# Shaping an antibody interface on an N-acetyltransferase

The starting design is an antibody Fv that sits against a helix and the neighbouring loop and strands of its target, an N-acetyltransferase from Pseudidiomarina. All structures here are computed, and each gain or loss in binding is a model's assessment of the interface, not a measurement.

Target sequence: MQTDLTIRQARAADVPQLEALERNTYALEGYPSALFYQAIAQWPEFTIVATKSNRVLGYLLAAPGTNSELWIMSLLIDSMARGQGIGAVLVKHLINHISQSPSKFKHLKLSVSPTNLAAIALYQKMGFSTQNQIDDFLGPGEPRLIMRY

Starting design: VH: DVQLQESGPSLVKPSQTLSLTCSVTGDSVKDNPWSWIRKFPGNRLEYMGYVISGGISYYNPSLKSRISITRDTSKNQYYLDLNSVTTEDTATYYCANGELEYWGQGTLVTVSA VL: DIVLTQSPATLSVTPGNSVSLSCRASQSVSNFLHWYQQKSHESPRLLIKAASTRESGIPSRFSGSGSGTDFTLSINSVETEDFGMYFCQQSKSLPFTFGGGTKLEIK

Structure prediction before any mutation:
């Protein structure tokens, strides 16, 4: 049988693999290791990894916002692991987790590039709907779609 | 299995509006970005634009304000309207999902007086 | 607009030989570069996604490489069914654009 996919909270020991995933996808524009160490310390329940045999195949990072919102800040799947539904499993894990405390968060939100059609399709199939676009959301020339669960 | 089928006129007069329908089976129109692409004589391909949830559409600036891409989730269809056509809009028009994984068979539209 | 320049425009090859097709972008597209095949009287078919990821059902003789501005589609041991047009397409920036194509034909 195939090695089982494990979904769990990230640990500090995972951070080198998270950095490698970011670098392989975004080169110098990826999230720095310091962000992951801090996220694991501050929001351990919202940094989630998908692993097989100690290899991180993908991760999801979320953070609490204002107005009882939880924001998915990043969802990244190793290029060799795409097309296997790992992104959906990570998002479903987060949705199931927050459903256990429904009064803490009123909305689950994210921003996504209008050009990231794979991510938009994933989120639409998971039940997110597009609310609006915000120009310059991540800085000048960085428009983002805002989607909500 | 996702299937897409274009339908609409094969001949349109200059200055008129070209209107095409894409019928989608095997997936829901609400669940994907959906796009229109055209191929000109001489094998040049152009990504015309796409539509996503919330009625938001993205268009190639080369089409200015002549293009509209809309959808009807109850009919599982999405549409292309291209206003004020000229003979330079003669092309084979394809519907496809946003990532261009699934394509319709294509429909040749000739713009001629 | 990001311009994708494909070379050569036409590539004549004897079946069994290997070929490489080039796509050069006018500015970096990272790995958001995709390859399509279009045979006569058929719709385009996605071969390679994200520079190097072969789509399900695509023969292993097709491979993609490159990042940034320079990309290559390789076909090892070309078969008779491989003849046709090949296009690259970028999805980094709107408007998404295609290359002008390479025609692969029998020598």
């Amino acid at each position: 049988m195939q090695t089982d996919l494990t979904i769990r909270q990230a640990r500090a020991a995972d951070v080198p693999q998270l950095e490698a995933l970011e670098r392989n996808t975004y080169a110098l524009e990826g999230y720095p290791s310091a962000l992951f160490y801090q996220a694991i310390a501050q929001w351990p329940e919202f940094t989630i990894v998908a692993t097989k045999s100690n290899r991180v195949l993908g991760y999801l990072l979320a953070a609490p916002g204002t107005n009882s919102e939880l924001w998915i800040m990043s969802l990244l799947i190793d290029s060799m692991a795409r097309g296997q539904g790992i992104g959906a499993v990570l998002v479903k894990h987060l949705i199931n987790h927050i459903s256990q405390s429904p009064s803490k968060f009123k909305h689950l939100k994210l921003s996504v590039s209008p050009t990231n059609l794979a991510a938009i399709a994933l989120y639409q199939k998971m039940g997110f709907s597009t609310q609006n676009q915000i120009d310059d959301f991540l800085g000048p020339g960085e428009p983002r779609l805002i989607m909500r669960y | 299995d996702v299937q897409l089928q274009e339908s609409g006129p094969s001949l349109v007069k200059p200055s008129q509006t070209l209107s095409l329908t894409c019928s989608v089976t095997g997936d829901s129109v609400k669940d994907n970005p959906w796009s229109w692409i055209r191929k000109f004589p001489g094998n040049r391909l152009e990504y015309m634009g796409y539509v996503i949830s919330g009625g938001i559409s993205y268009y190639n600036p080369s089409l200015k304000s002549r293009i509209s891409i809309t959808r009807d989730t109850s009919k599982n269809q999405y549409y292309l309207d291209l206003n004020s056509v000229t003979t330079e809009d003669t092309a084979t028009y394809y519907c496809a999902n946003g990532e261009l994984e699934y394509w319709g068979q294509g429909t040749l539209v000739t713009v001629s007086a | 607009d990001i311009v994708l320049t494909q070379s050569p425009a036409t590539l004549s090859v004897t079946p069994g030989n290997s070929v490489s097709l080039s796509c050069r972008a006018s500015q970096s597209v990272s790995n958001f570069l995709h390859w399509y095949q279009q045979k006569s009287h058929e719709s385009p078919r996605l071969l390679i996604k994200a520079a190097s990821t072969r789509e399900s059902g695509i023969p292993s003789r097709f491979s993609g490489s490159g990042s940034g501005t320079d990309f290559t589609l390789s076909i090892n041991s070309v078969e008779t069914e491989d003849f046709g047009m090949y296009f690259c397409q970028q999805s980094k920036s709107l408007p998404f654009t295609f290359g002008g194509g390479t025609k692969l034909e029998i020598k």

Antibody residues carry HC (heavy chain) or LC (light chain) and are numbered sequentially along each chain. Residues without a prefix belong to the target.

HC P33 rests on the target helix at L117, I120 and A121, with HC E99 against L117 and A118. HC Y50 touches L117 and hydrogen-bonds to the backbone of loop residue P114, while LC L94 and LC F96 cover T115. Along the strands, HC I52 meets L145, HC I56 meets T130, and HC Y58 bonds to Q133. HC S53 bonds to both T130 and the helix residue Q124.

Each variant is compared with the parent sequence, meaning the best design so far.

## 1. What does HC Y50W/I56L do?

Predicted binding is far weaker, and the parent sequence stays. The model cannot place this variant reliably. Tryptophan lacks the hydroxyl with which HC Y50 can bond to the P114 backbone, and leucine presents a different shape to T130. Either change in CDR-H2 could be responsible.

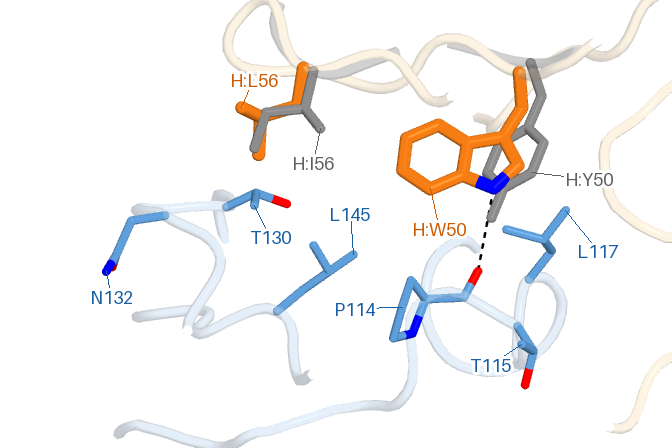
HC Y50W/I56L near P114, L117 and T130, with old side chains gray, new ones orange and target residues blue. These views use one predicted model apiece and draw its polar contacts as dashes; the discussion ignores those that don't recur across predictions.

## 2. How does HC D31G/P33S fare?

The pair is predicted to be tolerated, with no gain, and is not kept. In CDR-H1, HC D31 only grazes the helix, so glycine gives up little. Serine loses most of proline's contact with L117, I120 and A121, and some hydrogen bonds to Q124 and T130 disappear. The contacts do not explain why this costs so little.

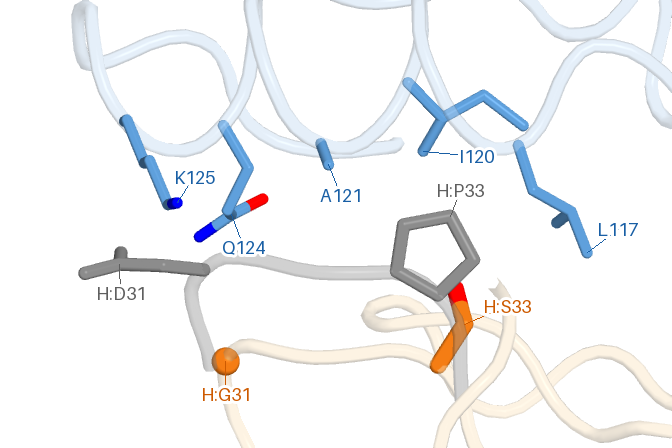
HC D31G/P33S beside target L117, I120, A121, Q124 and K125.

## 3. What follows from HC E99V?

The modelled interface holds steady, so the parent sequence remains. Valine lies against L117 and A118 just as glutamate does. This CDR-H3 position seems to offer nonpolar contact through its carbon atoms, with no need for the charge.

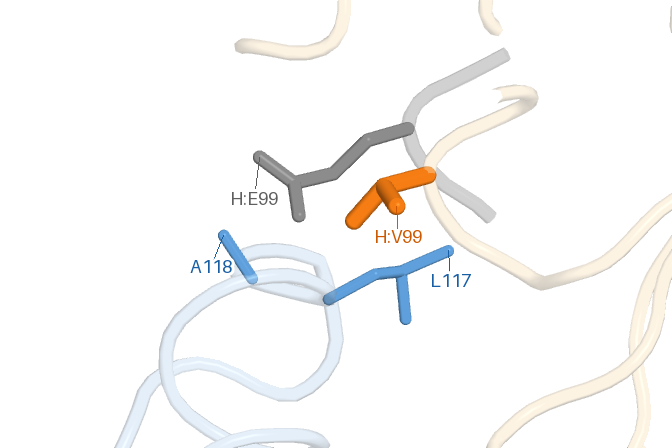
HC E99V next to target L117 and A118.

## 4. What is the effect of HC I52V?

Predicted binding is stronger, and the change is carried forward. One carbon shorter, the side chain trades L145 for I120 on the helix. HC Y58 takes over L145, HC I56 reaches N132, and the HC D31 backbone bonds to K125. The smaller residue may let CDR-H2 settle more closely.

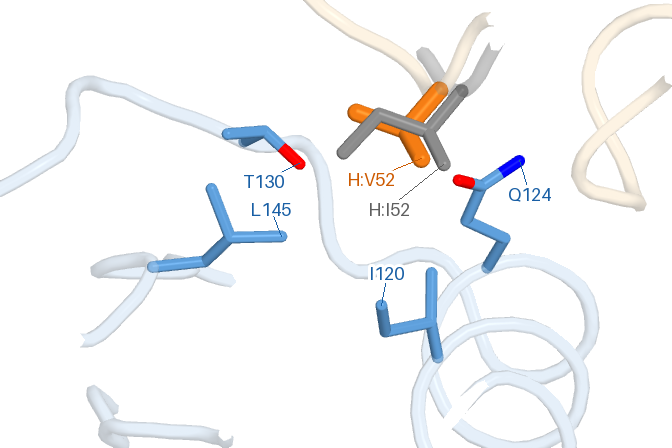
HC I52V among target I120, Q124, T130 and L145.

## 5. What happens with HC I56T?

The modelled interface deteriorates sharply, and the change is dropped. Isoleucine lies against T130 and N132, whereas the smaller, polar threonine only brushes T130. A new salt bridge between HC D27 and K125 does not compensate. This single change suggests that HC 56 needs enough bulk to cover the strand surface.

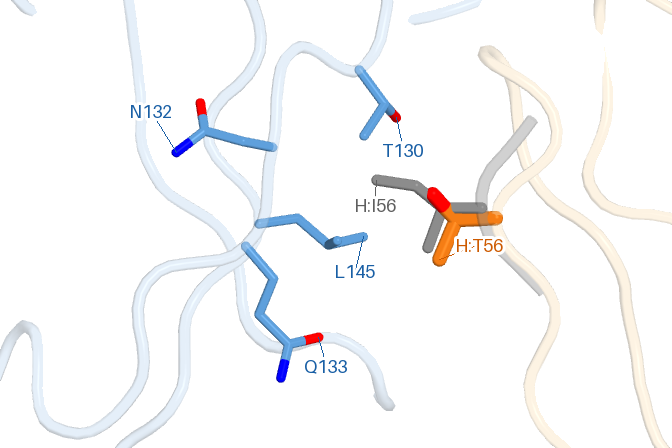
HC I56T facing target T130, N132, Q133 and L145.

## 6. How does HC D31I/S53K with LC L94S turn out?

The combination is predicted to be severely damaging and is discarded. No dependable bound structure emerges. In the parent sequence, HC D31 contacts K125, HC S53 bonds to Q124 and T130, and LC L94 covers T115. A long lysine may not fit in serine's place, but the other two changes could matter as much.

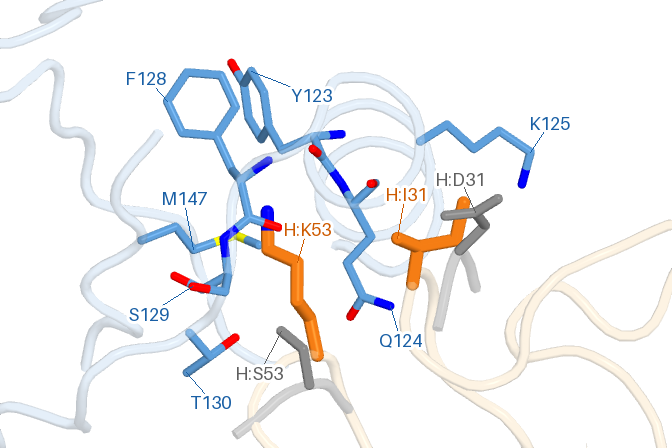
HC D31I/S53K laid onto the earlier design's pose, near target Q124, K125, S129 and T130.

## 7. What comes of HC P33K/G54N/G98P?

Predicted binding is much weaker, leaving the parent sequence in place. The variant's position on the target is uncertain. Lysine brings length and charge to the nonpolar patch of L117, I120 and A121. The two glycines only skim T130 and L117, but replacing them could strain their loops. These effects cannot be separated.

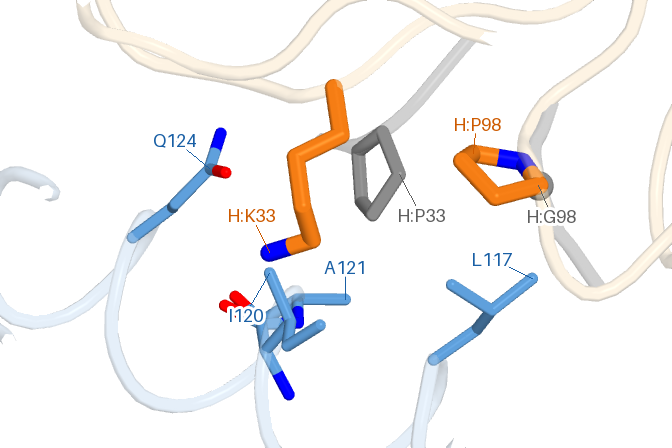
HC P33K/G98P laid onto the earlier design's pose, beside target L117, I120 and A121.

## 8. What does HC S53H/Y58V/E99Y do?

The modelled interface deteriorates greatly, and none of the changes is kept. The model finds no trustworthy arrangement. Histidine may crowd serine's site by Q124 and T130, and tyrosine adds bulk by L117 and A118. Valine cannot make the HC Y58 bond to Q133 and has less reach toward P114 and L145.

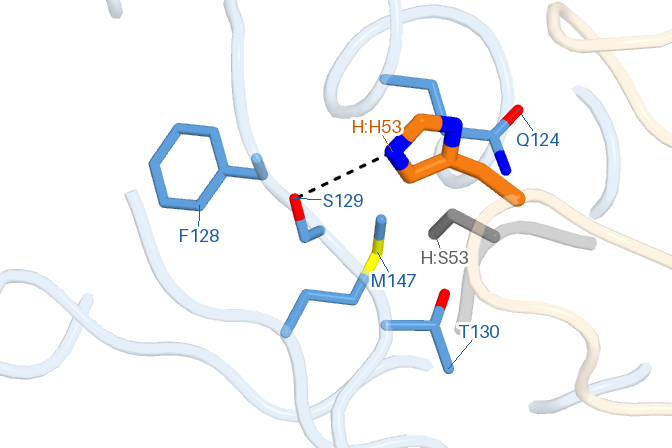
HC S53H near target Q124, S129 and T130.

## 9. How does HC Y58M/E99Y compare?

Predicted binding is far weaker, so the parent sequence stands. Methionine touches P114 and Q133 but loses the hydrogen bond and the L145 contact. HC Y99 keeps A118 but leaves L117, and HC V52 parts from I120. Thinner nonpolar coverage is a plausible cause, though neither change is tested alone.

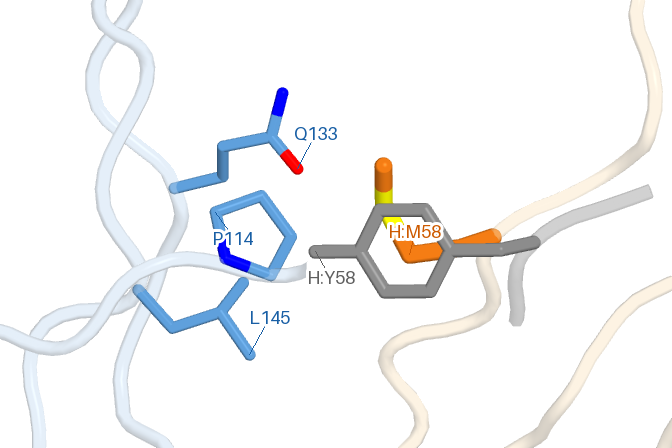
HC Y58M with target P114, Q133 and L145.

## 10. What is the result of HC G55N/I56Y?

The pair is predicted to be advantageous and enters the parent sequence. HC N55 forms a backbone-to-backbone hydrogen bond with T130, where glycine has no lasting contact. HC Y56 spreads over T130, Q133 and L145 and bonds to Q133. Elsewhere, HC N32 gains a bond to K125, while HC V52 leaves I120. The ring's wider coverage fits the lesson from threonine, although asparagine may share the credit.

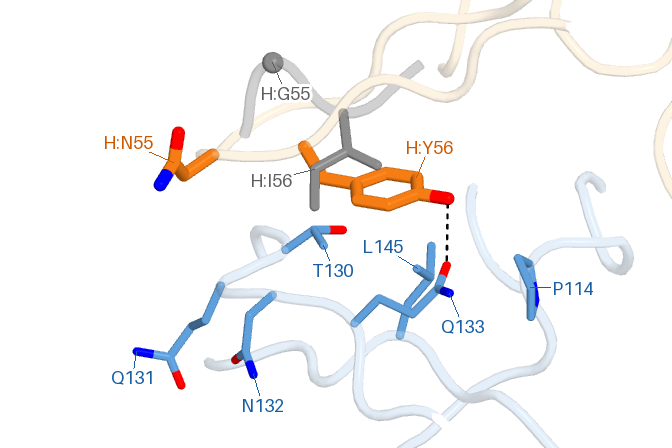
HC G55N/I56Y against target T130, Q133 and L145.

## 11. What happens with HC N32H/S53D/N55D?

The modelled interface deteriorates, and the variant is set aside. HC H32 loses asparagine's bonds to Q124 and K125, and HC D55 loses steady contact with T130. HC D53 bonds to the backbone and side chain of T130 but leaves Q124. The loosened hold on the helix may contribute, as may two nearby negative charges.

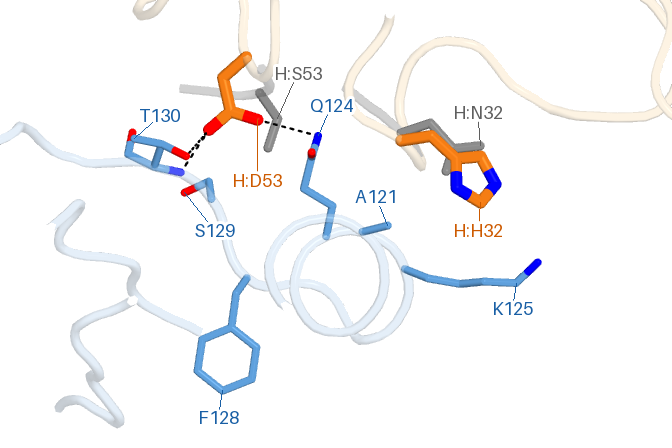
HC N32H/S53D near target Q124, K125, S129 and T130.

## 12. How does HC V29I/S53D/G54E fare?

The modelled interface improves, and all three changes are carried forward. HC D53 again leaves Q124 and bonds to T130, whose backbone NH and hydroxyl suit a carboxylate. Here HC V52 regains I120 and bonds to Q124 through its backbone, though HC N55 loses its backbone-to-backbone bond. HC I29 and HC E54 make no steady target contact, so any effect is probably indirect. Since S53D also appears in variant 11, its companions evidently matter.

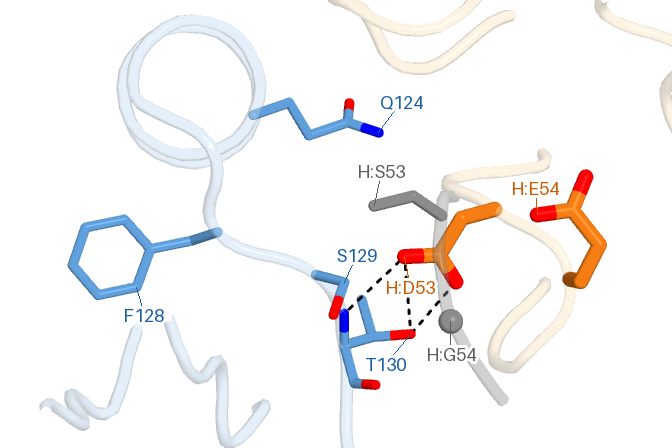
HC S53D/G54E beside target Q124, S129 and T130.

## 13. What follows from HC D31N/N32D?

Predicted binding is about the same, and the swap is not adopted. HC N31 still touches K125 but loses its backbone bond, and HC D32 gives up the bonds to Q124 and K125. Their loss costs little, suggesting that these CDR-H1 bonds are secondary.

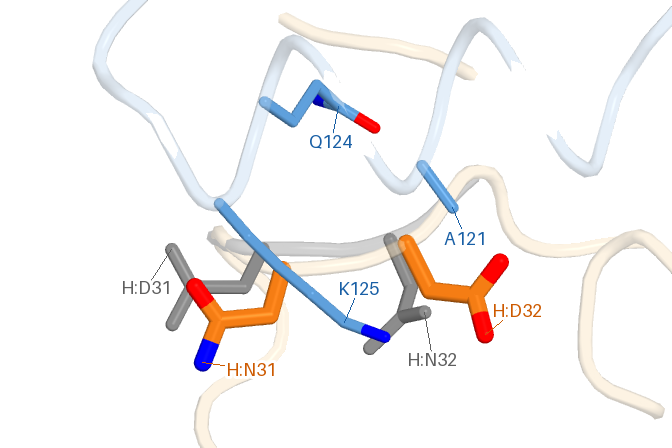
HC D31N/N32D near target A121, Q124 and K125.

## 14. What does HC V52F/E99G with LC L94G do?

These changes are predicted to be highly damaging and are rejected. The model cannot settle on a bound position. Phenylalanine may overfill valine's space among I120, Q124 and T130. The glycines remove side chains covering L117 and A118 on the helix and P114 and T115 in the loop. No single cause is isolated.

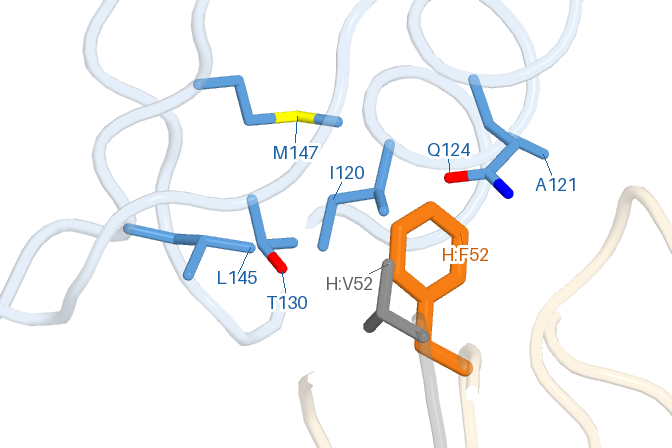
HC V52F among target I120, Q124, T130 and L145.

## What this target wants from a binder

The best design is variant 12, carrying HC V29I/I52V/S53D/G54E/G55N/I56Y. Its interface is modelled with confidence, and its predicted binding is far stronger than that of the starting design.

Final design: VH: DVQLQESGPSLVKPSQTLSLTCSVTGDSIKDNPWSWIRKFPGNRLEYMGYVVDENYSYYNPSLKSRISITRDTSKNQYYLDLNSVTTEDTATYYCANGELEYWGQGTLVTVSA VL: DIVLTQSPATLSVTPGNSVSLSCRASQSVSNFLHWYQQKSHESPRLLIKAASTRESGIPSRFSGSGSGTDFTLSINSVETEDFGMYFCQQSKSLPFTFGGGTKLEIK

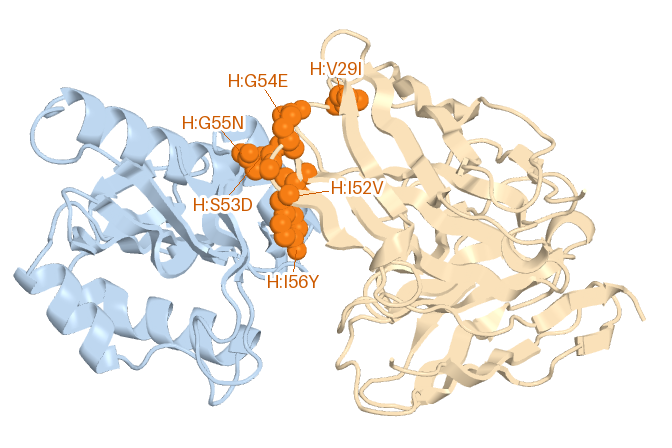
The final complex, with the target pale blue, the binder pale orange and side chains that differ from the start as orange spheres.

The predictions favor an interface led by CDR-H2. HC 52 suits a compact valine between I120 and T130. HC 56 suits a large side chain, with tyrosine covering T130 and L145 and bonding to Q133. Short polar residues at HC 53 and HC 55 bond to T130, although the result with aspartate at HC 53 depends on the accompanying changes.

Around this core, the best design keeps nonpolar cover over P114, T115 and L117 from HC Y50, HC P33, HC E99, LC L94 and LC F96. Valine serves as well as glutamate at HC 99, and the CDR-H1 bonds to Q124 and K125 appear adaptable.

The clearest change to avoid is threonine at HC 56. The predictions also disfavor bulky residues at HC 52, 53 and 99, lysine at HC 33, replacing HC Y50 or HC Y58, and shrinking LC L94, but that evidence comes only from combined changes.